Engineer: The starting design is a nanobody against a toxin from Pseudomonadota.

Target: MRELVKRPRARQDLKDIWRYGFETWGETQADHYLAELDAGMALLREHPALGKARDELRPGYRCLQINEHLVYYLVTPSVIRIVRVLHVRMDPDRHSLSEKNGR

Nanobody: QVQLQESGGGSVQAGGSLTLSCAASGYTKGIVLSGWFRQAPGKENEGVAAITLLRGTATYADSVKGRFTISRDNAKDTVYLRMNSLKPEDTAIYYCASVLYDRGVGESYIYWGQGTQVTVSS

How does it sit?

Analyst: Mostly along a target helix. CDR2 meets the target's His32, Tyr33, Glu36 and Asn67, while CDR3 runs from Asp31 to Glu46. CDR1 touches the middle of the helix, and the framework covers Leu43 and His47. All structures and binding outcomes here are computer predictions, not measurements. Numbering is sequential along each chain, not by an antibody scheme.

Engineer: What does the first replacement, R55F in CDR2, do?

Analyst: Predicted binding is improved, making this the baseline. Like the arginine, Phe55 lies against the target's Tyr33 and Asn67 and hydrogen-bonds through its backbone to Glu36. It also reaches Trp25, so a ring plausibly suits this aromatic patch.

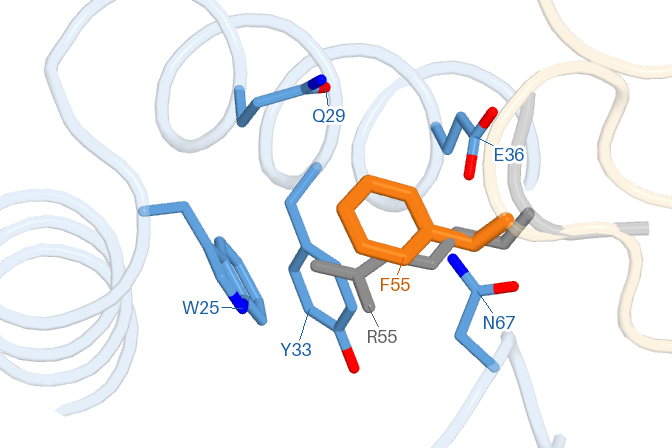
R55F near the target's Trp25, Tyr33 and Asn67, with the old side chain gray, the new one orange and target residues blue. Throughout, dashed lines are the polar contacts of just the one model drawn; some don't hold up in repeat predictions, and the text doesn't count them.

Engineer: And S108Y, in CDR3?

Analyst: It reduces predicted binding. Tyrosine keeps serine's hydrogen bond to the target's Asp38 and adds packing on Asp38 and Ala39. However, the binder's Val32 and Tyr101 both lose Ala35, suggesting that the bulk displaces its neighbours.

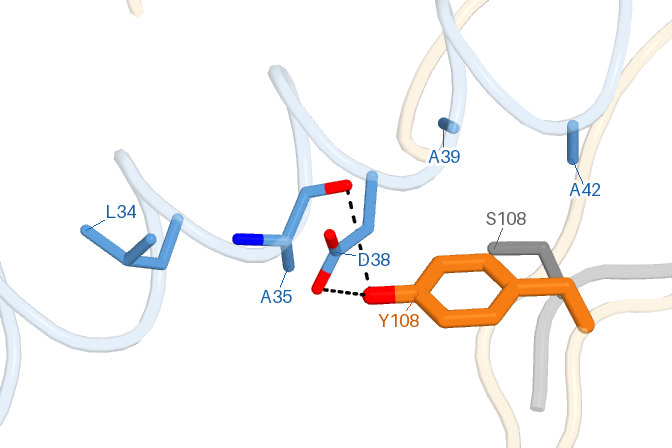
S108Y beside the target's Asp38 and Ala39.

Engineer: What about F55R+L100V+S108N, across CDR2 and CDR3?

Analyst: Predicted binding is reduced. Arg55 retains the ring's contacts, and position 100 has no steady contact either way. Asn108 still bonds to the target's Asp38 and adds Ala42, but the binder's Val32 and Tyr101 lose packing. No single replacement can be blamed.

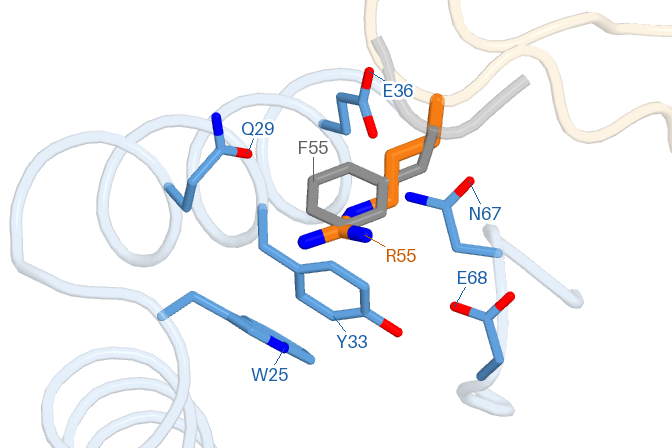
F55R near the target's Trp25, Tyr33 and Asn67.

Engineer: Next is L33F, in CDR1.

Analyst: That reduces predicted binding, so Leu33 stays. Leucine rests on the target's Ala39, and phenylalanine extends to Gly40 and Leu43 as well. The contacts don't explain the drop.

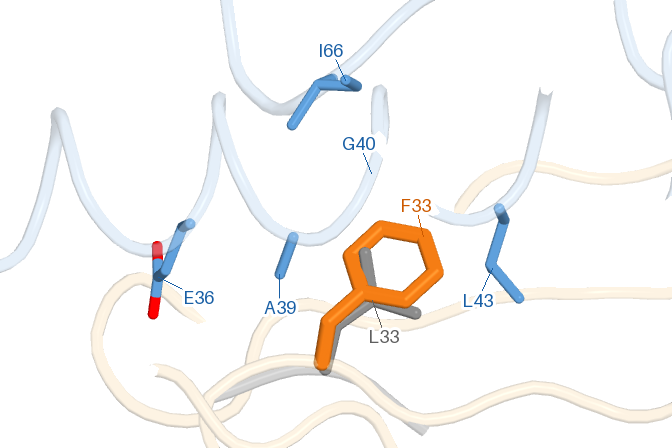
L33F facing the target's Ala39, Gly40 and Leu43.

Engineer: How does S34A+L54Y, in CDR1 and CDR2, fare?

Analyst: Predicted binding is improved, and both join the baseline. Tyr54 keeps leucine's contacts with the target's His32 and Glu36, then adds packing and a hydrogen bond at Gln29, which the binder's Phe55 now touches too. Neither serine nor alanine at 34 steadily meets the target, but an indirect contribution remains possible.

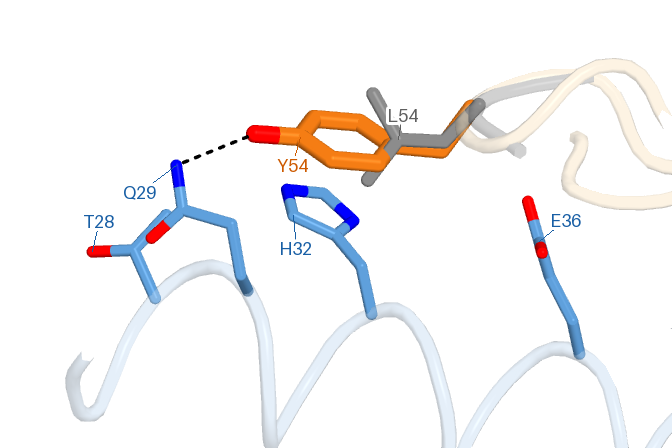
L54Y near the target's Gln29 and His32.

Engineer: Then Y54F+S108Y?

Analyst: Predicted binding is greatly reduced. Lacking the hydroxyl, Phe54 loses the target's Gln29. Tyr108 trades serine's Asp38 hydrogen bond for packing, while the binder's Tyr101 loses Ala35 and Asp38. S108Y was unfavorable alone, so the hydroxyl's share is uncertain.

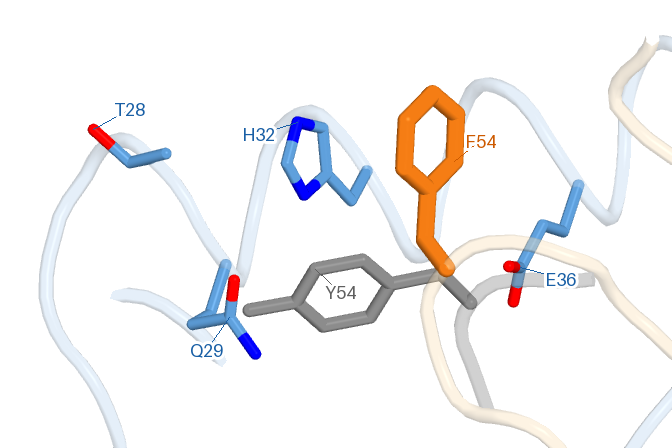
Y54F near the target's Gln29, His32 and Glu36.

Engineer: What happens with F55W+Y101D+S108Y?

Analyst: The trio reduces predicted binding. Trp55 stays on the target's aromatic patch but leaves Gln29. In CDR3, Asp101 gives up tyrosine's packing on Ala35 and Asp38, perhaps repelled by the acidic surface. Tyr108 again lacks the Asp38 bond, and the binder's Arg103 loses its salt bridge to Asp31.

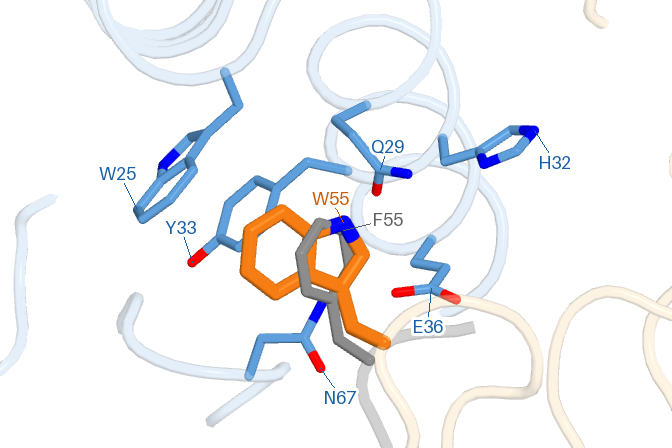
F55W near the target's Trp25, His32 and Tyr33.

Engineer: And V32L alone, in CDR1?

Analyst: Predicted binding is reduced. Valine touches the target's Ala35 and Glu36, whereas leucine shifts to Ala35 and Ala39. The binder's Tyr101 loses its packing, which suggests there is little room for a longer side chain.

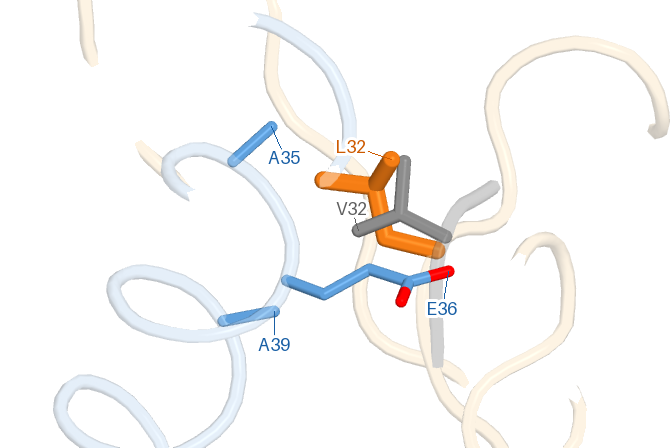
V32L facing the target's Ala35, Glu36 and Ala39.

Engineer: What of T52A+S108Y, in CDR2 and CDR3?

Analyst: Together they reduce predicted binding. Ala52 still touches the target's Glu36 but loses threonine's packing and hydrogen bond at Asn67. Tyr108 bonds to Asp38, yet the binder's Tyr101 again comes off Ala35. Either replacement could be costly.

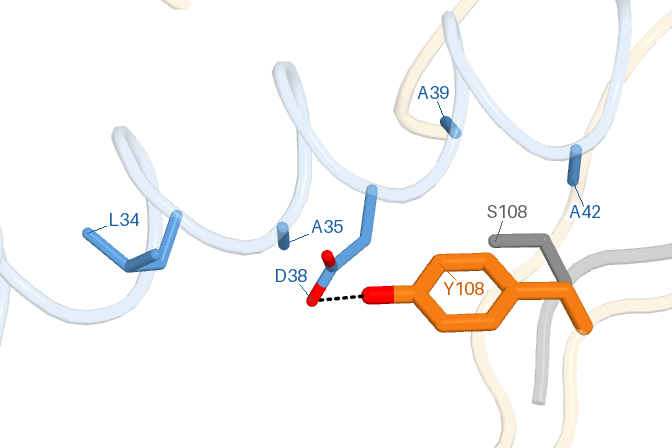
S108Y beside the target's Ala35, Asp38 and Ala39.

Engineer: How about T59V, in CDR2?

Analyst: Predicted binding is essentially unchanged, and the baseline keeps Thr59. Threonine rests against the target's Gln65, while the similarly shaped valine only grazes it, so this contact seems to matter little.

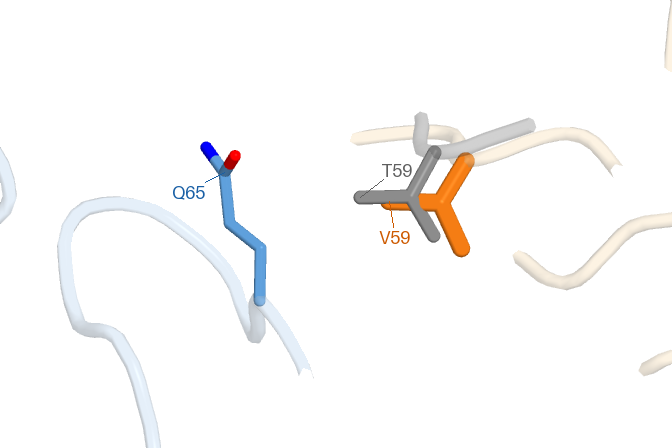
T59V beside the target's Gln65.

Engineer: This round spans all three loops: V32A+T57V+R103Y.

Analyst: It improves predicted binding and becomes the baseline. Ala32 keeps the target's Glu36 but vacates Ala35. Tyr103 now packs on Ala35 and Asp31, exchanging arginine's salt bridge for a hydrogen bond to Asp31's backbone. Val57 stays against Asn67 without threonine's hydrogen bond. The smaller alanine may make room for the ring, though none of the three is tested alone.

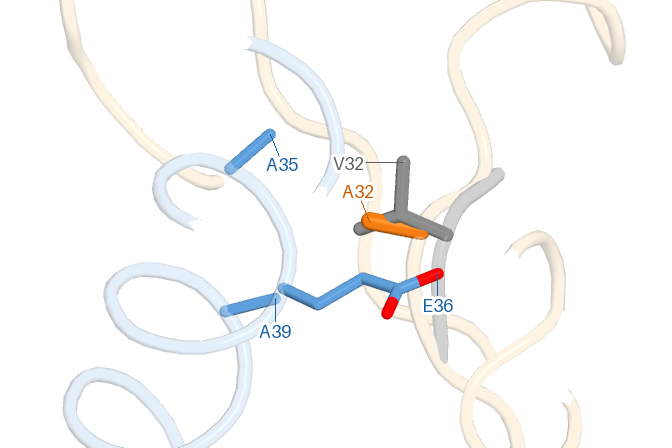
V32A facing the target's Ala35 and Glu36.

Engineer: What does Y54R do?

Analyst: It leaves predicted binding about unchanged, so Tyr54 stays. Arginine loses the target's Gln29 but hydrogen-bonds to His32 and preserves the backbone bond to Glu36. One polar contact may be substituting for another.

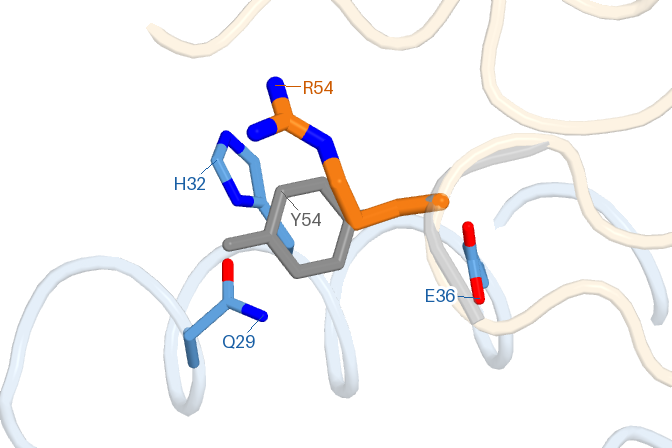
Y54R near the target's Gln29 and His32.

Engineer: And F55R, by itself on this baseline?

Analyst: Predicted binding is roughly unchanged, and Phe55 is retained. Arginine leaves the target's Trp25, Gln29 and His32, keeps Tyr33, and gains Asn67 and a salt bridge to Glu68. That may offset the lost packing. The ring's earlier advantage appears to depend on its surroundings.

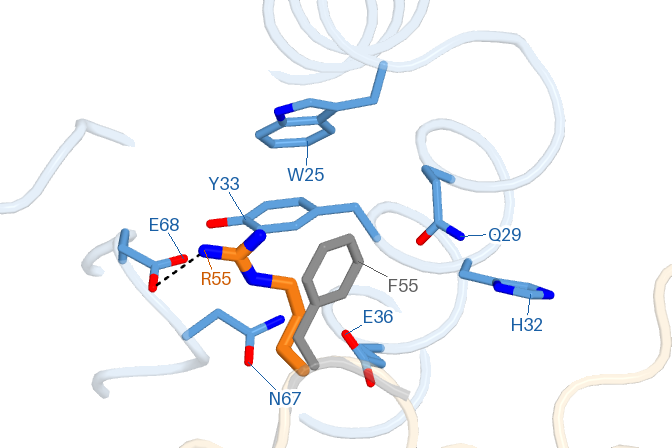
F55R near the target's Trp25, Tyr33 and Glu68.

Engineer: What about L33I+Y54L+F55N?

Analyst: Predicted binding is sharply reduced. Ile33 settles on the target's Ala39, which leucine now only brushes. Leu54 loses Gln29, and Asn55 abandons Trp25, Gln29, His32 and Tyr33, gaining Asn67 and another Glu36 hydrogen bond. Uncovering that patch is a plausible cause, though the effects aren't separated.

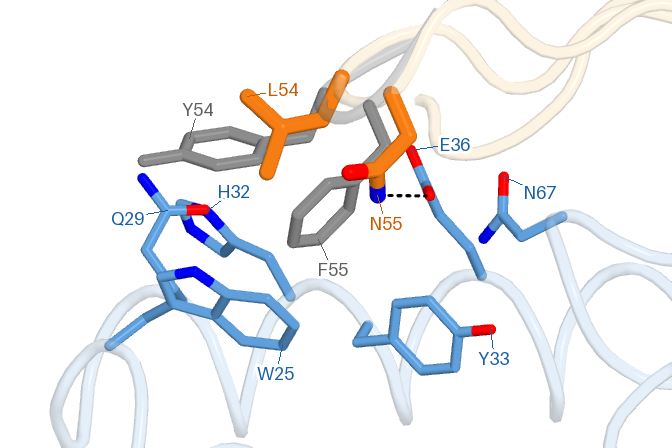
F55N and Y54L near the target's Trp25, Gln29, His32 and Tyr33.

Engineer: Next comes T59V+Y101F.

Analyst: Predicted binding is about unchanged, as is the baseline. Val59 touches the target's Gln65 as threonine does, and Phe101 matches tyrosine's packing on Ala35 and Asp38. Both hydroxyls look dispensable.

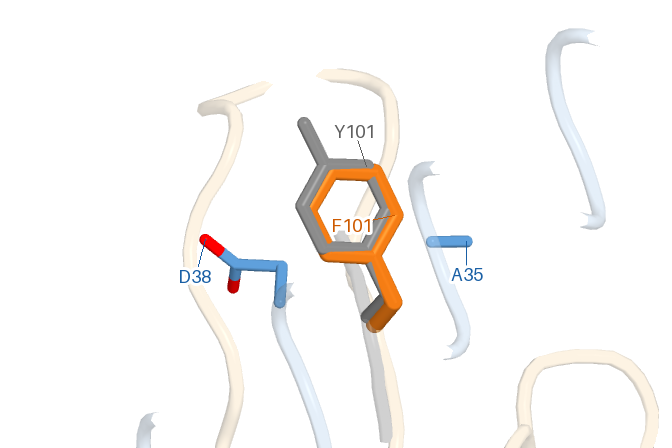
Y101F beside the target's Ala35 and Asp38.

Engineer: How does L33F fare in this setting?

Analyst: Here predicted binding is effectively unchanged, so it isn't adopted. The ring turns leucine's faint contacts into packing on the target's Ala39, Gly40, Leu43 and Ile66. On neither baseline does the extra contact bring a gain.

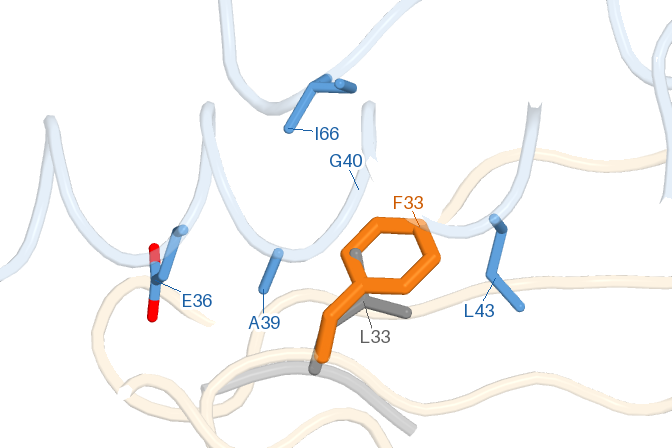
L33F facing the target's Ala39, Gly40, Leu43 and Ile66.

Engineer: And T52Y+F55L+Y101W?

Analyst: Predicted binding is reduced by a wide margin. Tyr52 reaches the target's Ile66 but loses threonine's hydrogen bond to Asn67. Leu55 holds Tyr33 while losing Trp25, Gln29 and His32. Trp101 keeps tyrosine's contacts, but the binder's Tyr103 comes away from Asp31. Disruption in both loops probably adds up.

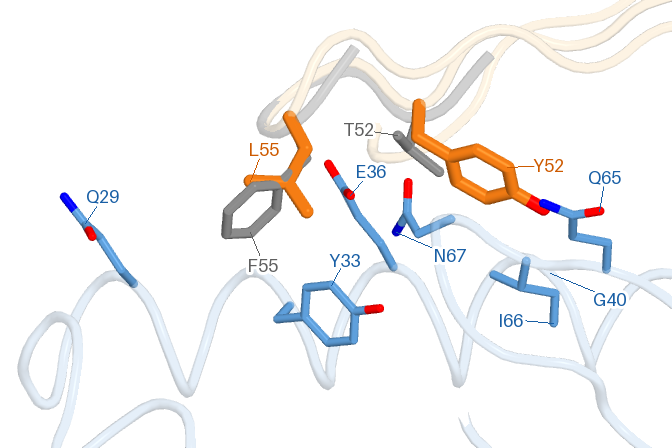
F55L and T52Y near the target's Tyr33, Ile66 and Asn67.

Engineer: Which design is best overall?

Analyst: The one carrying V32A+S34A+L54Y+R55F+T57V+R103Y. Its predicted binding is greatly improved over the start, and its interface is modelled with confidence.

Final design: QVQLQESGGGSVQAGGSLTLSCAASGYTKGIALAGWFRQAPGKENEGVAAITLYFGVATYADSVKGRFTISRDNAKDTVYLRMNSLKPEDTAIYYCASVLYDYGVGESYIYWGQGTQVTVSS

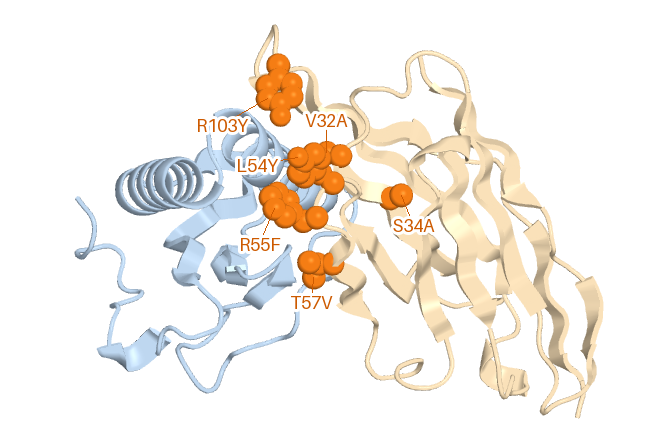
The final complex, with the target pale blue, the binder pale orange and side chains that differ from the start as orange spheres.

Engineer: So what does this target want from a binder?

Analyst: The predictions favor large side chains at binder positions 54 and 55, around the target's Trp25, Gln29, His32 and Tyr33, with backbone hydrogen bonds to Glu36. Tyrosine at 54 and phenylalanine at 55 serve well, and arginine can stand in for either in the final setting. Thr52 supplies a hydrogen bond to Asn67.

Along the helix, they favor a small binder residue at 32, tyrosine or phenylalanine at 101, and serine at 108 bonding to the target's Asp38. Tyrosine at 103 and valine at 57 come as part of a favorable combination. The binder's Phe37, Val99, Ile110 and Trp112 cover the target's Leu43 to His47 region, though they are never varied.

The predictions argue against added bulk at binder positions 32 and 108, and show no benefit from a ring at 33. Combinations that replace Thr52, shrink 55 or put an acid at 101 also fare poorly. Extra contacts seem to be of little use when they dislodge a neighbour.